# Editing a nanobody against an OmpR/PhoB-type domain

The starting design is a 125-residue nanobody set against an OmpR/PhoB-type domain-containing protein from Streptomycetaceae.

Target sequence: MLVFGDLEVDTDGMEVRRAGEQVALTPTEMRLLLEFSSAPGTVLSRDKLLERVWDYGWGGDTRVVDVHVQRLRTKIGQDRIETVRGFGYKLRG

Starting nanobody: EVQLVESGGGVVQPGGSLRLSCAASGFTIRDYLMYWYRQAAGIERELIAYILSSRFRYYVDSVKGRFTISRDNSENTMYLQMNSLRAEDTGLYYCARPRSDELTGGPRRAENLHWGQGTLVTVSS

Residues are numbered sequentially along each chain, not by an antibody scheme. All structures are predicted, and each edit's effect is inferred from the computed interface rather than measured.

The nanobody's CDR2 loop sits centrally, with L52 nestled among target M14, P27, M30 and R31, and F56 against target L34 and E35. In CDR3, L103 rests on target P27 and M30 and pairs its backbone with that of target L25. Salt bridges join binder R30 to target D55 and binder R55 to target E35. Each design edits the best nanobody so far, called the incumbent.

## L52->Y

With L52->Y, the modelled interaction gets much weaker. Leucine fits among target M14, P27, M30 and R31, whereas the tyrosine design cannot be placed reliably. The site probably lacks room for the ring.

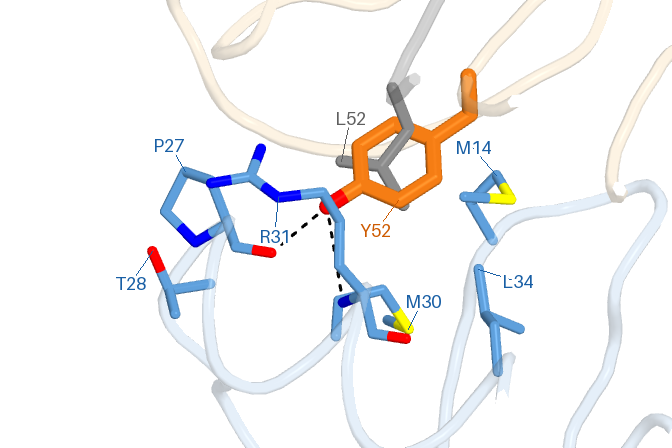
L52->Y, with the old side chain in gray, the new one in orange, and target residues including M14, P27, M30 and R31 in blue. Dashes in these pictures mark polar contacts in a single prediction; the discussion ignores those that don't recur across predictions.

## D101->R

D101->R improves the modelled interface and is carried forward. Both side chains only graze target L25, T26 and P27, so the contacts do not explain the gain.

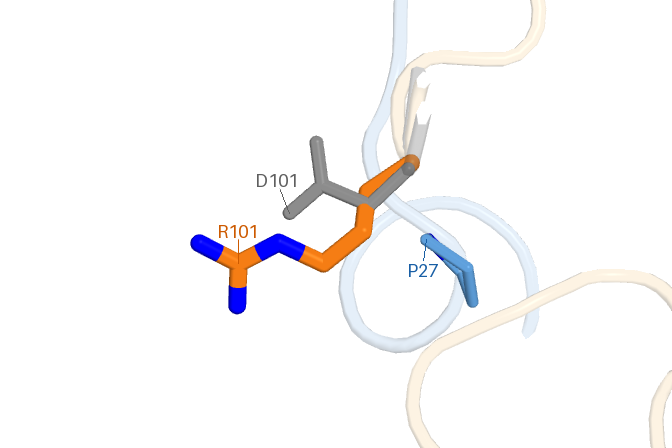
D101->R beside target P27.

## F56->L

After F56->L, the modelled interface deteriorates sharply. Phenylalanine lies against target L34 and E35, and with leucine no dependable arrangement emerges. This helix may need the ring's broad face.

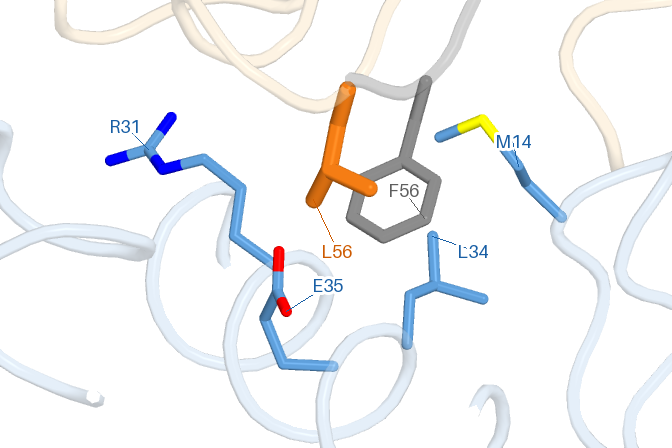
F56->L with target M14, R31, L34 and E35.

## S53->L

S53->L makes the modelled interaction far weaker. The small serine sits against target R31, while leucine leaves the nanobody's placement uncertain, plausibly through crowding.

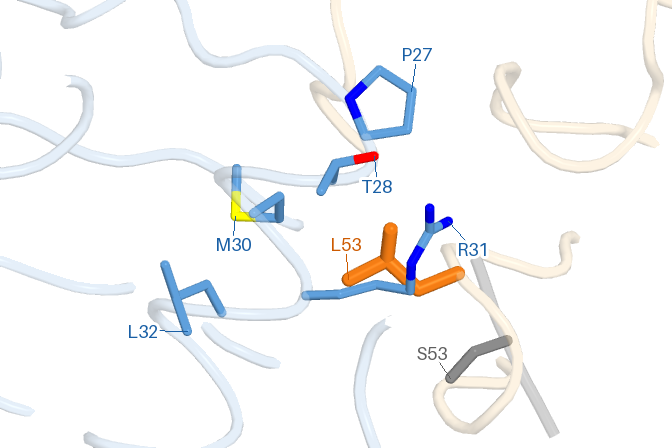
S53->L laid onto the incumbent's pose, near target P27, T28 and R31.

## R57->K, R101->N and E102->L

Together, R57->K, R101->N and E102->L strengthen the modelled interaction, giving a new incumbent. Binder E102 lies on target A24 and L25 and forms a salt bridge with target K75; L102 rests on target T26 instead. K57 now brushes target M14, N101 keeps its predecessor's faint contacts, and binder R109 gains a salt bridge with target E15. The bridge to K75 appears dispensable, though no single edit can take the credit.

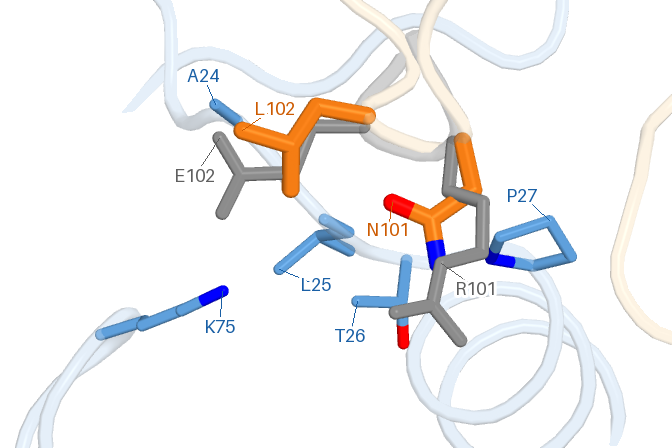
E102->L and R101->N with target A24, T26, P27 and K75.

## Y32->N, G105->M and R108->K

Combining Y32->N, G105->M and R108->K weakens the modelled interaction. All three positions are marginal to the interface before and after. Elsewhere, binder R30 loses its salt bridge to target D55, and binder L52 its backbone hydrogen bond to target R31, suggesting an indirect cost.

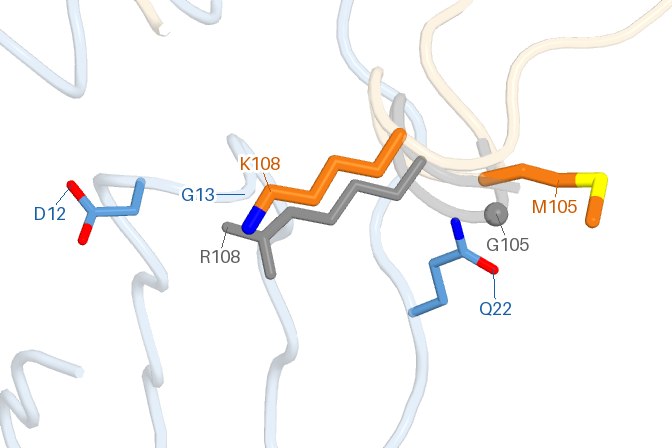
G105->M and R108->K with target D12, G13 and Q22.

## G105->A

G105->A leaves the modelled interface about the same, and the incumbent stays. Glycine skims target E15 and Q22, alanine only Q22. The bridge from binder R30 to target D55 disappears here too, so its loss alone probably does not explain the previous result.

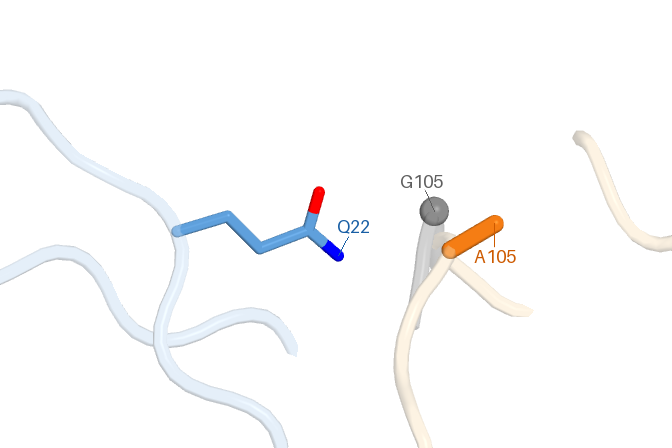
G105->A beside target Q22.

## L103->I

The modelled interaction gets stronger with L103->I, which joins the incumbent. Isoleucine keeps the backbone hydrogen bond to target L25 and the contacts with P27 and M30, but trades packing against L25 and T26 for M14.

Nearby, binder L102 meets target A24, binder T104 meets target Q22, and binder G105 forms a backbone hydrogen bond with target M14. Branching closer to the backbone may seat the loop better, outweighing the lost links from binder P107 and R109 to target G13 and E15.

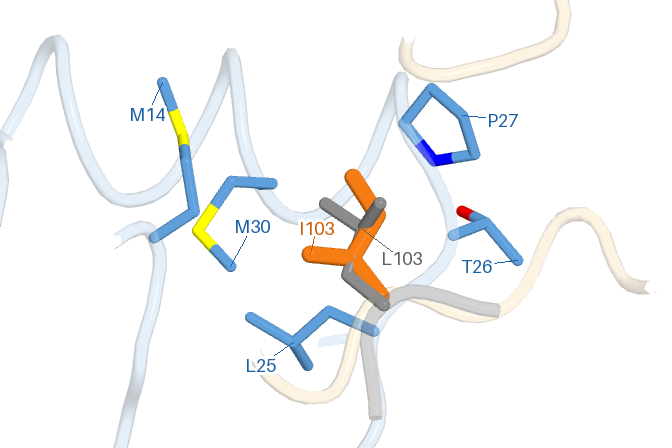
L103->I among target M14, L25, T26, P27 and M30.

## F56->G

F56->G greatly weakens the modelled interaction. Glycine has no side chain to cover target L34 and E35, and the complex has no reliable predicted arrangement. As with leucine, losing the ring seems costly.

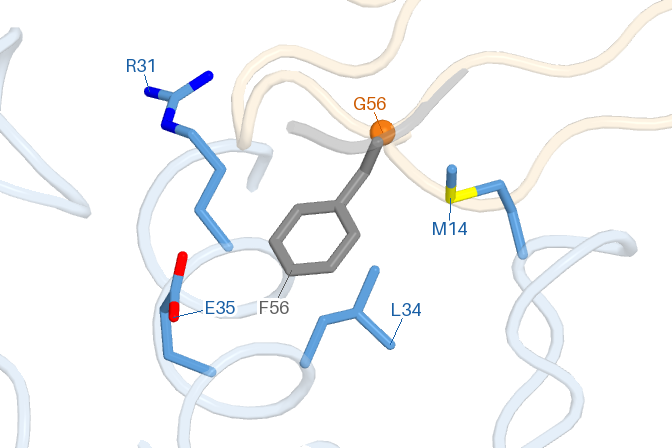
F56->G laid onto the incumbent's pose, near target L34 and E35.

## L52->V

The modelled interface deteriorates with L52->V. Valine retains target M14 and the backbone hydrogen bond to target R31, and picks up L34, but no longer packs against P27, M30 or R31. It seems too short for a site where tyrosine seems too large.

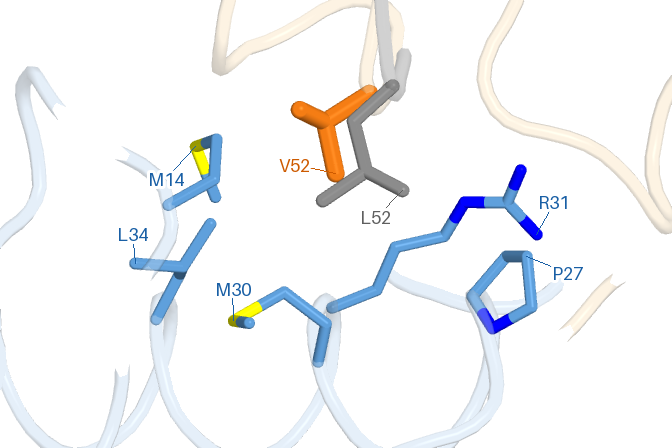
L52->V among target M14, P27, M30, R31 and L34.

## N101->A

N101->A makes little difference to the modelled interaction and is not kept. Asparagine leans on target P27, while alanine only brushes target L25 and P27, so that packing apparently adds little.

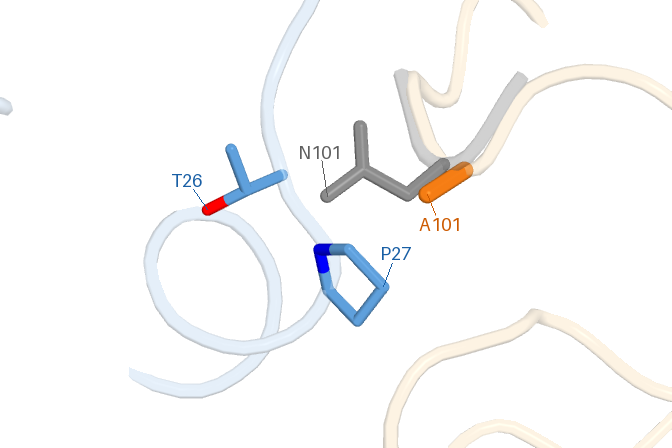
N101->A with target T26 and P27.

## I103->F

With I103->F, the modelled interface deteriorates badly. Phenylalanine keeps isoleucine's contacts and adds target T26. However, binder L52 loses its hydrogen bond to target R31, and binder L102 and T104 lose their packing against target A24 and Q22, respectively. The larger ring may displace its neighbours.

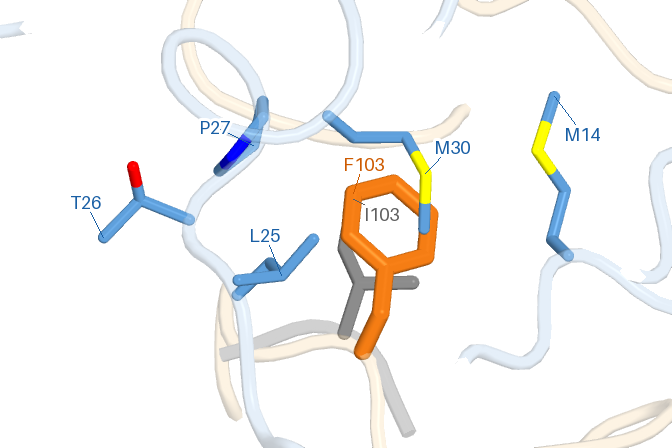
I103->F among target M14, L25, T26, P27 and M30.

## S54->V, R55->H and T104->H

The design with S54->V, R55->H and T104->H has a weaker modelled interaction. H55 gains a hydrogen bond to target R52 but gives up arginine's salt bridge and packing with target E35. H104 keeps its backbone hydrogen bond to target Q22 but stops packing there, and position 54 still has no steady partner. Either loss could matter; this design cannot separate them.

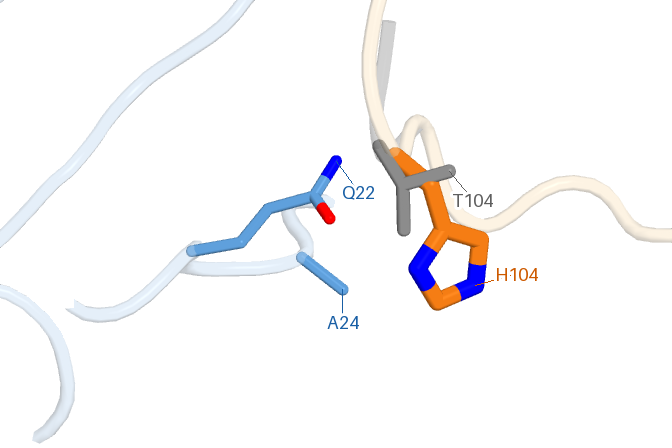
T104->H with target Q22 and A24.

## Y50->Q, L102->Y and G106->K

Under Y50->Q, L102->Y and G106->K, the modelled interface deteriorates. Q50 preserves the hydrogen bond to target D12's backbone but loses the ring's contact with target M14. Y102 keeps leucine's partners, and K106 adds packing against target G13. Uncovering M14 is a plausible cause, though it is not tested alone.

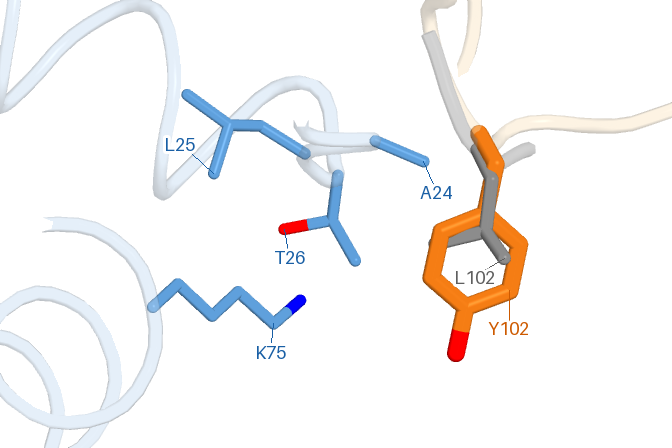
L102->Y with target A24, L25, T26 and K75.

## S54->P

The modelled interaction holds steady with S54->P, so the incumbent remains. Neither residue makes lasting contact with the target, and binder L102 slips off target A24 at no evident cost.

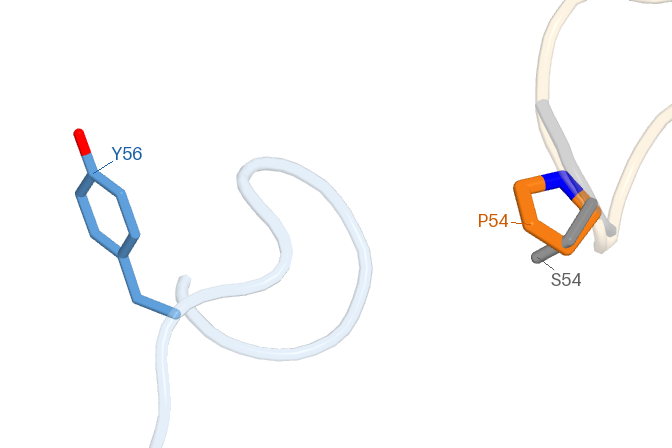
S54->P with target Y56.

## Y32->G, S54->T and F56->Y

Y32->G, S54->T and F56->Y together make the modelled interaction much weaker. The binder's new Y56 still covers target L34 and E35 and adds hydrogen bonds to both, while contacts at positions 32 and 54 stay faint or absent. Binder R30, however, loses its hydrogen bonds to target R31 and V53. Glycine may loosen CDR1, or the added hydroxyl may shift the nanobody.

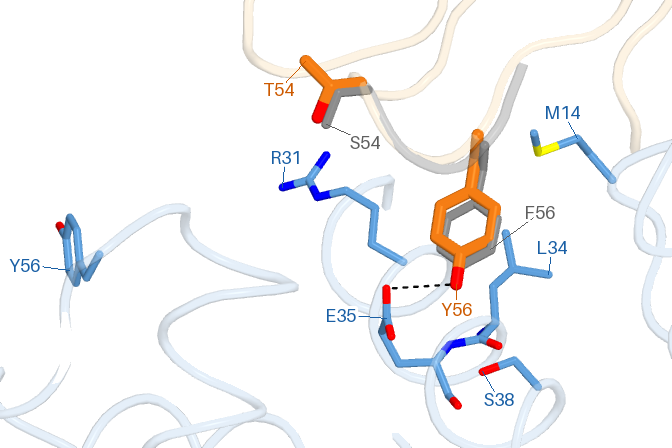
F56->Y and S54->T with target residues including L34, E35 and S38.

## The best design

The best design is the one produced by L103->I. Relative to the start it carries R57->K, D101->N (by way of arginine), E102->L and L103->I. Its modelled interaction is much stronger, and its interface is predicted with confidence.

Final nanobody: EVQLVESGGGVVQPGGSLRLSCAASGFTIRDYLMYWYRQAAGIERELIAYILSSRFKYYVDSVKGRFTISRDNSENTMYLQMNSLRAEDTGLYYCARPRSNLITGGPRRAENLHWGQGTLVTVSS

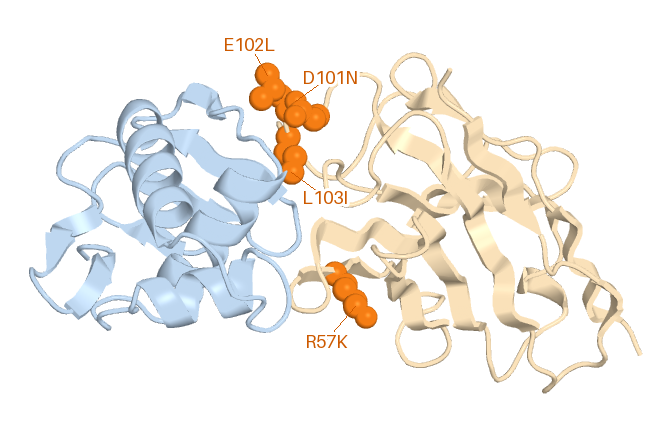
The final complex, with the target in pale blue, the nanobody in pale orange and side chains that differ from the start as orange spheres.

## What this target wants

The predictions favor closely fitted hydrophobic side chains over target M14, P27, M30 and L34. On the binder, that means leucine at 52, isoleucine at 103 and phenylalanine at 56, with a small serine at 53 beside target R31. Backbone hydrogen bonds from CDR3 to target G13, M14 and L25 border this core. Binder Y50 and R55 also look worth keeping, although that evidence comes from combined edits.

Binder positions 54, 101 and 105 tolerate some change, though the starting aspartate at 101 is less favored. The edits to avoid are those that put aromatic rings at 52 or 103, add bulk at 53, shorten 52 or remove the ring at 56. In these models, extra contacts at one position are no gain if the surrounding fit suffers.